# Tuning a nanobody against the WSC domain of ARB_07870

The target is the WSC domain of the *Arthroderma benhamiae* protein ARB_07870: DYTFDGCYTDTPESRALTSAAFVKENMTIAACSSLCKGYQFFGLEYGTECYCGDTRSNSSMQAPKSECNQPCGGDSSETCGAGYRIAIYKDD

The starting binder is a nanobody (VHH): EVQLVESGGGLVQPGRSLTLSCAASGFTVSTLQMGWYRQAPGKQRELVAAIFNGNIFYADSVKGRFTISRDNAKNSIYLQMNSLRPEDTALYYCAAYDFDTYKRYWGQGTQVTVSS

A model of the two together, with the target as the first chain:
Amino acid sequence: DYTFDGCYTDTPESRALTSAAFVKENMTIAACSSLCKGYQFFGLEYGTECYCGDTRSNSSMQAPKSECNQPCGGDSSETCGAGYRIAIYKDD
Amino acid sequence: EVQLVESGGGLVQPGRSLTLSCAASGFTVSTLQMGWYRQAPGKQRELVAAIFNGNIFYADSVKGRFTISRDNAKNSIYLQMNSLRPEDTALYYCAAYDFDTYKRYWGQGTQVTVSS
């Protein structure tokens, strides 16, 4: 099971999760979880981006959860990060 | 200027094959997520296949029949479509996405029609 780990800063120069990246116009939290099956973490950014990784970068700093409030492209009732903000989920 | 130019669409019978091509200019295809979307009449546009940094995605409906590939020397991507079905009839778009700038780029599309 994946649980919400937090909202984190994220920049092109220093990505929090670096193993894979995907974009889908209709991204959802569930779609990203499926794309990242087998990774320790997945994260959503900017509504449509999905990142996967086995470690979270030390350079990404936790941010208020409210800064990860952009609606998901595939389900506006969910949030999928924001610009420069990645909503990270961890496999427990 | 970024441009994506699709070619290779057409009318084909069920069970046959087509290869779509997308020539890119204004950027290097290896630096962005490249992909193919399709939109059938009355349907939402759906991602069919994508390639980025050695990771490849296929929609379940095309897995095993379609293959995306990239030719960095020609700055192009391709979609090999085998075992075509009437359900594959759609306008196919080449797309690029830049994760660094959040920009999306679309071609104008090439029509694929699968009919007997």

The site centres on the target's strand residues A21, F22, V23 and Y51, a largely hydrophobic surface. It also takes in the acidic E45, E49 and E25, the basic R15 and K24, helix residue L35, and loop residues P12, Y46, G83 and Y84.

Every structure and every effect on binding here is computed, not measured. Residues are numbered sequentially along each chain, without an antibody numbering scheme. Each mutant is made from, and compared with, the baseline, meaning the best design so far.

## F99D

What happens when the binder's F99, in CDR3, becomes aspartate? The model finds the mutant less likely to bind, and the baseline stays. F99 rests against the target's A21, F22, V23, E49 and Y51, while its backbone hydrogen-bonds to R15. With aspartate, the binder has no reliable placement. A small acid probably covers this greasy patch poorly and may repel E49.

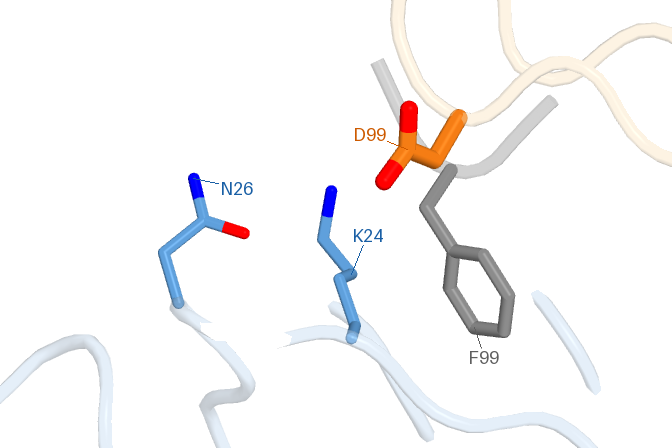
F99D with the old binder laid onto the new pose, showing the old side chain in gray, the new one in orange, and target residues K24 and N26 in blue. Here and below, any dashes link polar atoms that lie close in one sampled model; only those that persist from model to model count as bonds in the text.

## F99K

How does a positive charge fare at the same position? F99K is also predicted to be less likely to bind, and is dropped. Lysine could in principle pair with the target's E49, but the docking is too uncertain to assign contacts. Since both charges fail, the likelier problem is the loss of the nonpolar ring.

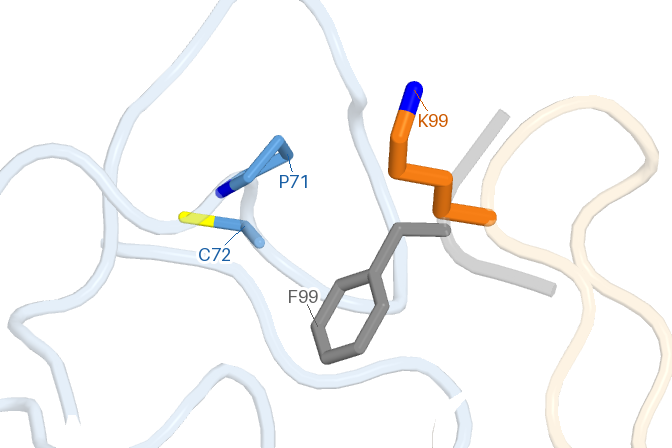
F99K with the old binder laid onto the new pose, alongside target residues P71 and C72.

## Y102R

What if arginine replaces Y102, further along CDR3? By the model, this mutant is far more likely to bind, and it becomes the baseline. The tyrosine lies against the target's Y46, E49, G83 and Y84, with hydrogen bonds to E45 and the Y84 backbone. Arginine keeps the Y46 contact, hydrogen-bonds to the G83 backbone and forms salt bridges with E45 and E49.

Matching this acidic pair appears to outweigh both the nearby positive charge of target R15 and the loss of a hydrogen bond from binder R104 to target T48.

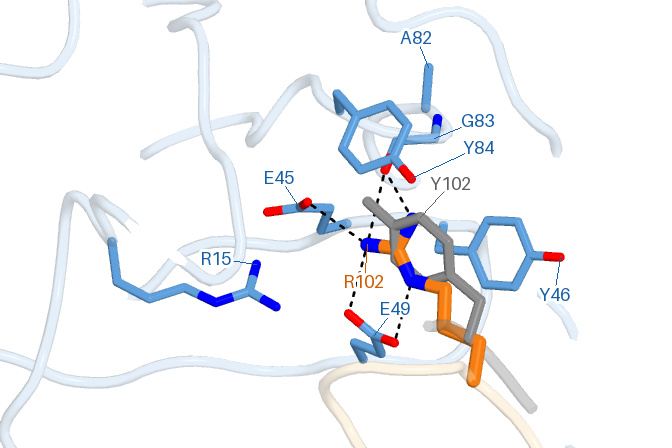
Y102R among target residues R15, E45, Y46, E49, G83 and Y84.

## Y97N/D100F

Can CDR3 give up a ring at 97 and take one on at 100? Y97N/D100F comes out far less likely to bind in the model and is discarded. In the baseline, Y97 contacts the target's V23 and E49 and hydrogen-bonds to the latter, while D100 meets P12. The mutant finds no dependable position. Losing the tyrosine is a plausible cause, but the two mutations cannot be separated here.

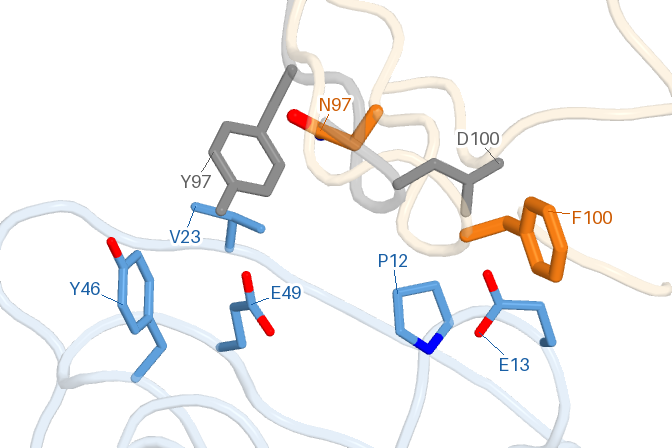
Y97N/D100F with target residues P12, E13, V23, Y46 and E49.

## F99Y

What does adding a hydroxyl to the binder's F99 do? It leaves the design less likely to bind, by the model, so phenylalanine stays. Tyrosine retains the old contacts and adds hydrogen bonds to the backbone of target F22 and V23. Elsewhere, binder Y37 gains contact and a hydrogen bond with target E25, while R102 loses its bond to target G83. The cost of stripping water from the hydroxyl may exceed what the new bonds repay.

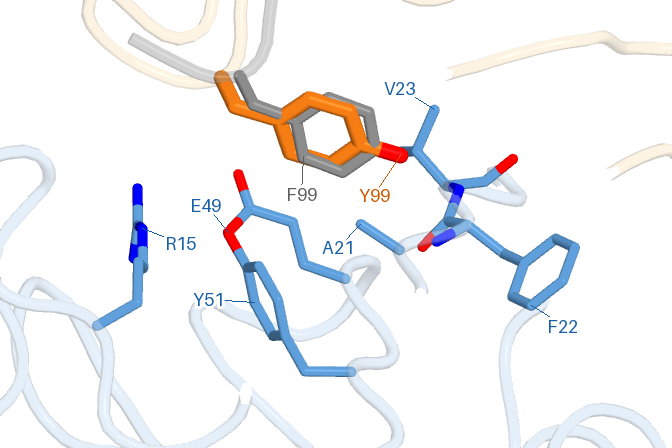
F99Y with target residues R15, A21, F22, V23, E49 and Y51.

## Y97K

Does lysine suit binder position 97, next to the target's E49? The model rates Y97K far less likely to bind, and it is set aside. Tyrosine offers a ring to target V23 and a hydrogen bond to E49, whereas lysine yields no trustworthy complex. A nearby opposite charge seems insufficient where the side chain must also cover a hydrophobic neighbour.

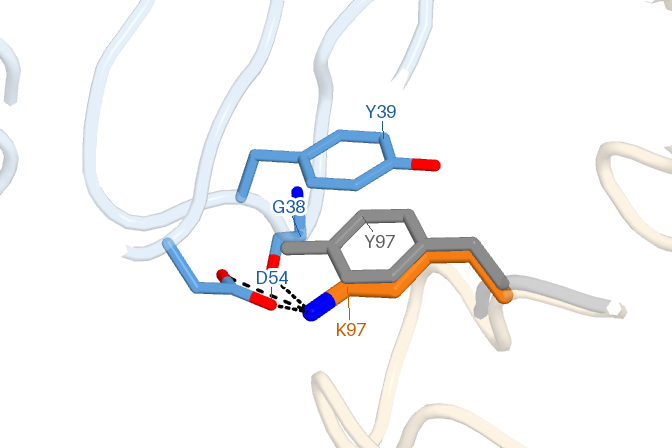
Y97K with the old binder laid onto the new pose, alongside target residues G38, Y39 and D54.

## Q33L/K103E

What comes of leucine at 33 in CDR1, together with a charge reversal at 103 in CDR3? The pair is predicted to be less likely to bind and is not kept. Q33 hydrogen-bonds to the target's V23 backbone, and leucine exchanges that bond for nonpolar contact with F22 and V23. Position 103 has no lasting contact in either form.

Binder Y37 and R104 gain hydrogen bonds to the target's V23 backbone and T48, respectively, but F99 loses touch with V23. Location makes Q33L the stronger suspect, without proving it responsible.

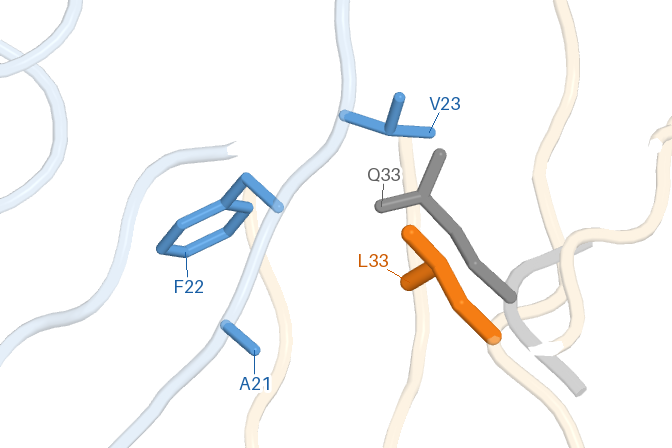
Q33L beside target residues A21, F22 and V23.

## Q33D

What about aspartate at position 33? This mutant is far less likely to bind according to the model, so the baseline holds. Glutamine can donate a hydrogen bond to the target's V23 backbone, but aspartate is shorter, charged and normally unable to donate. No credible arrangement emerges, perhaps because the charge also sits badly beside target F22 and V23.

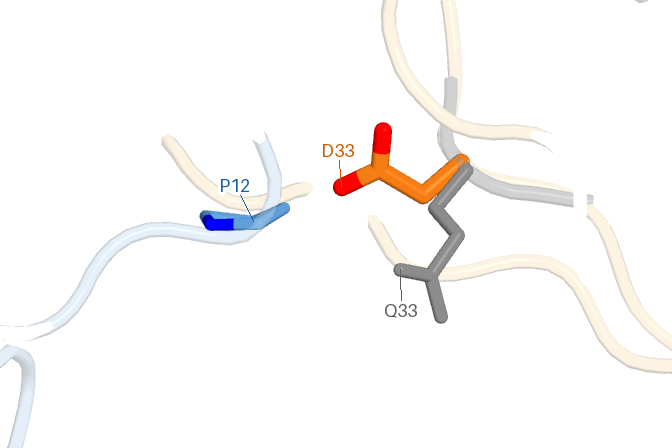
Q33D with the old binder laid onto the new pose, alongside target residue P12.

## Q33L/N55A

How does Q33L behave when paired with N55A in CDR2? The model again judges the mutant less likely to bind, and neither mutation is retained. L33 trades the backbone hydrogen bond for contact with target F22 and V23, while A55 meets target A20 just as asparagine does. Binder F99 again loses target V23, and R102 loses its bond to G83. The recurrence suggests that leucine disturbs the seating of F99, although Q33L is not tested alone.

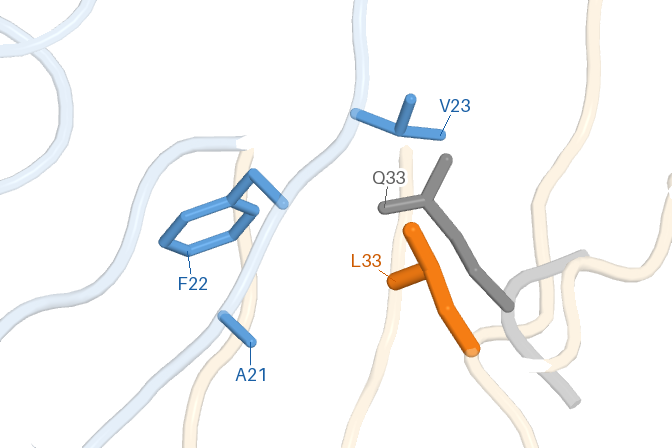
Q33L with target residues A21, F22 and V23.

## Q33Y

And if position 33 becomes tyrosine? Q33Y is more likely to bind, by the model, and is carried forward. Tyrosine lies against target F22 and V23, as leucine does, yet also hydrogen-bonds to the V23 backbone, as glutamine does. Binder Y37 also picks up contact and a hydrogen bond with target E25. Combining a broad ring with a polar tip, while leaving F99's contacts intact, may explain the gain.

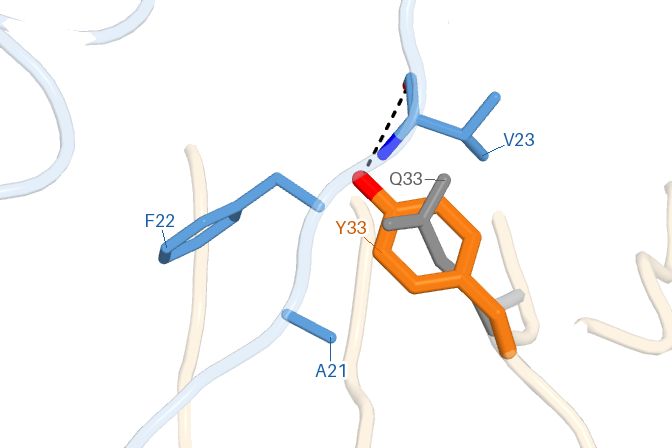
Q33Y beside target residues A21, F22 and V23.

## N55W/D100W

What do tryptophans at 55 in CDR2 and 100 in CDR3 bring? The prediction is a design far less likely to bind, and both are rejected. W55 extends from target A20 to A21 and F22, W100 reaches E13 as well as P12, and R102 presses against E49. However, binder F52 loses target A21, and Y37 lets go of E25. The added bulk may displace useful contacts, though neither tryptophan can be singled out.

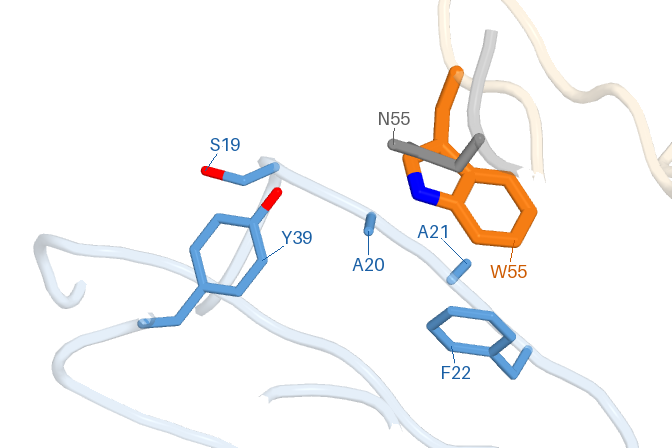
N55W with target residues S19, A20, A21, F22 and Y39.

## K103E

What does K103E do by itself? The model finds it about as likely to bind as the baseline, which keeps its lysine. Neither side chain engages the target steadily. This points further toward Q33L as the liability in Q33L/K103E, although the baseline has since changed.

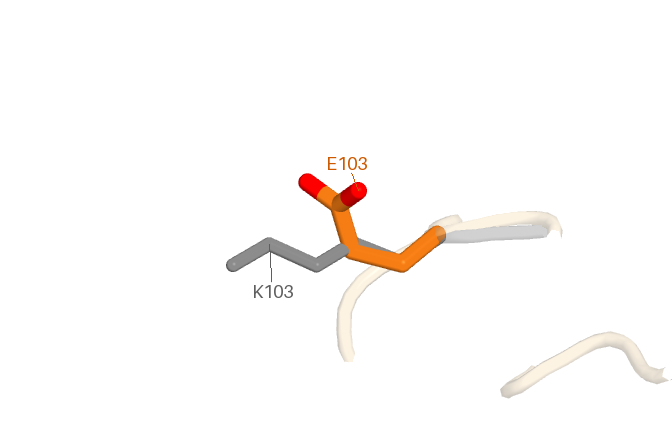
K103E, with no target residue close enough to be drawn.

## R102Q

What follows when glutamine replaces the binder's R102? The mutant is computed to be far less likely to bind, so arginine remains. Glutamine can form hydrogen bonds, but it cannot reproduce the salt bridges to target E45 and E49, and the binder no longer settles into a convincing position. This supports the idea that arginine's charge and reach matter here.

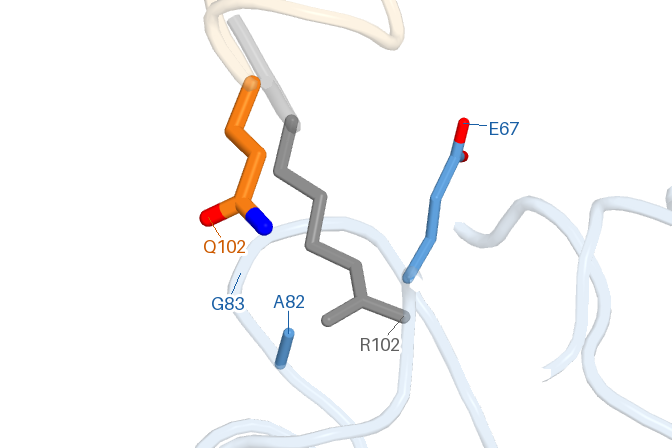
R102Q with the old binder laid onto the new pose, alongside target residues E67, A82 and G83.

## N55G/F57D

How does CDR2 respond to glycine at 55 and aspartate at 57? The model makes this mutant more likely to bind, and it takes over as the baseline. D57 preserves phenylalanine's contacts with target F22 and L35 and adds a salt bridge to K24. G55 gives up target A20 and only grazes F22, while binder Y37 loses its hold on E25.

The salt bridge is an appealing explanation, but glycine may also help the loop adjust, so the credit belongs to the pair.

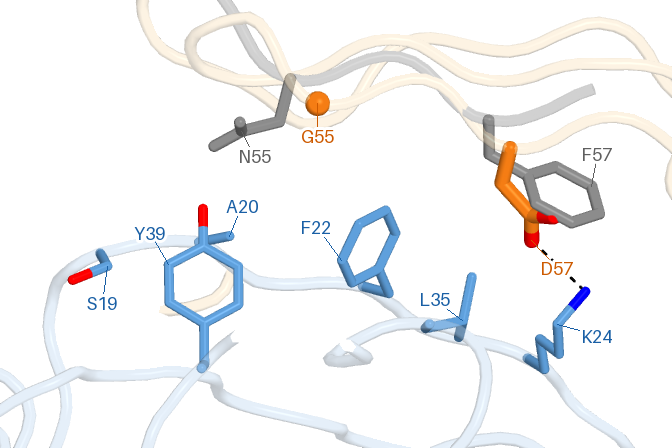
N55G/F57D with target residues S19, A20, F22, K24, L35 and Y39.

## I56T

What is the effect of threonine at 56, between those two residues? I56T is less likely to bind in the model, and isoleucine stays. Either residue only brushes target F22, so direct contacts explain little. The neighbouring D57 does lose target L35, hinting that I56 helps position CDR2.

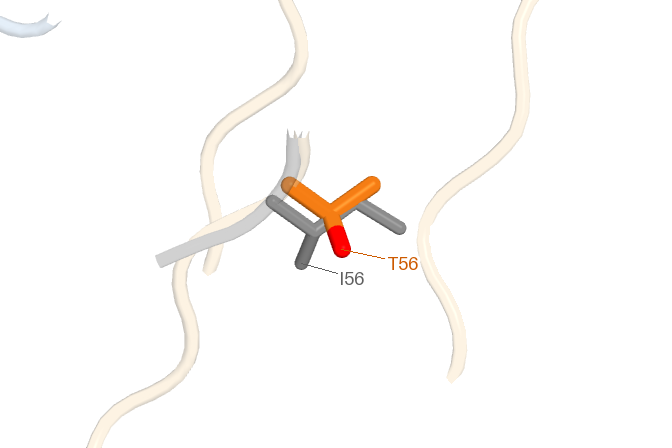
I56T, with no target residue near enough to be shown.

## F99Y with Y33, G55 and D57

How does F99Y fare now that CDR1 and CDR2 have changed? Here it is predicted to be far less likely to bind, and F99 is kept. Tyrosine preserves the existing contacts and hydrogen-bonds to the target's F22 backbone. Binder D100 gains a salt bridge with target R15, while D57 loses L35. These shifts do not readily explain so large a drop, but both backgrounds suggest that this patch disfavors the hydroxyl.

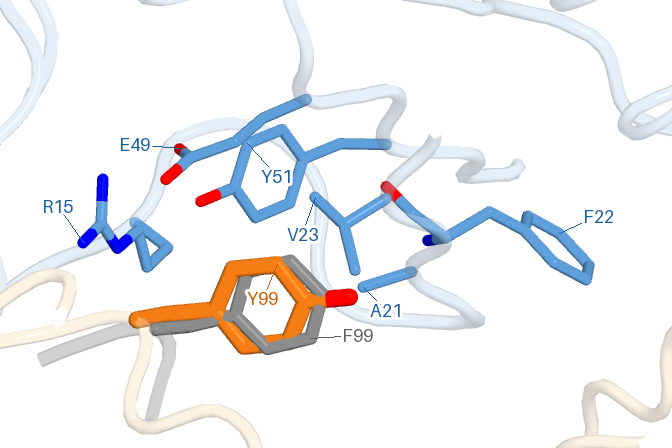
F99Y among target residues R15, A21, F22, V23, E49 and Y51.

## Y33F

What if the binder's Y33 sheds its hydroxyl? By the model, Y33F is less likely to bind, so tyrosine stays. Both rings contact target F22 and V23, and R102 gains contact with target G83. Y33 no longer shows its hydrogen bond to the V23 backbone in this baseline, so the contacts leave the preference unexplained.

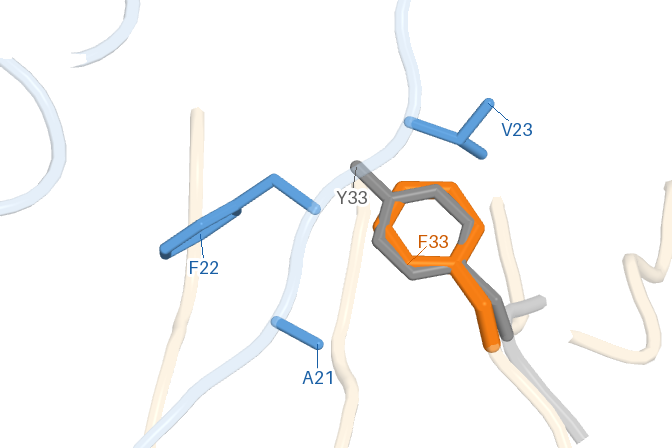
Y33F beside target residues A21, F22 and V23.

## What this target wants from a binder

The best design carries Q33Y/N55G/F57D/Y102R: EVQLVESGGGLVQPGRSLTLSCAASGFTVSTLYMGWYRQAPGKQRELVAAIFNGGIDYADSVKGRFTISRDNAKNSIYLQMNSLRPEDTALYYCAAYDFDTRKRYWGQGTQVTVSS

Its interface is confidently modelled, and it is predicted to be far more likely to bind than the starting nanobody.

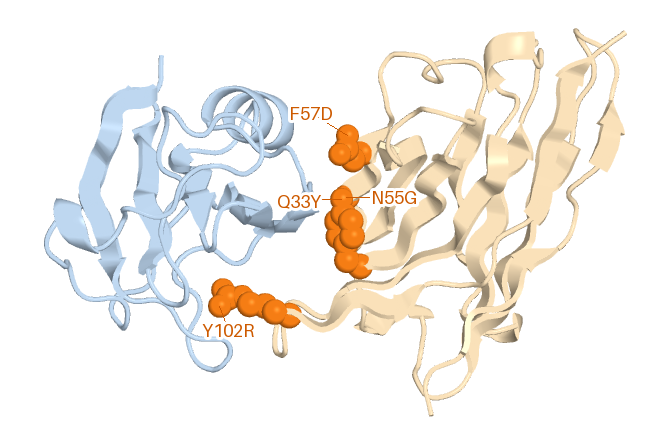
The whole final complex, with the target in pale blue, the binder in pale orange, and side chains that differ from the start as orange spheres.

The predictions favor an aromatic core over the target's A21, F22 and V23, with phenylalanine at binder position 99 and tyrosines at 33 and 97. Around it, they favor matched charges, above all arginine at 102 against target E45 and E49. In CDR2 they favor aspartate at 57, facing target K24, together with glycine at 55 and the original isoleucine at 56. Binder F52, D100 and R104 complete the interface at target A21, P12 and E25, respectively, though none is tested alone.

The predictions argue against a charge or hydroxyl at 99, lysine at 97, glutamine at 102, and aspartate, phenylalanine or probably leucine at 33. They also disfavor paired tryptophans at 55 and 100, where added contacts come at the expense of existing ones.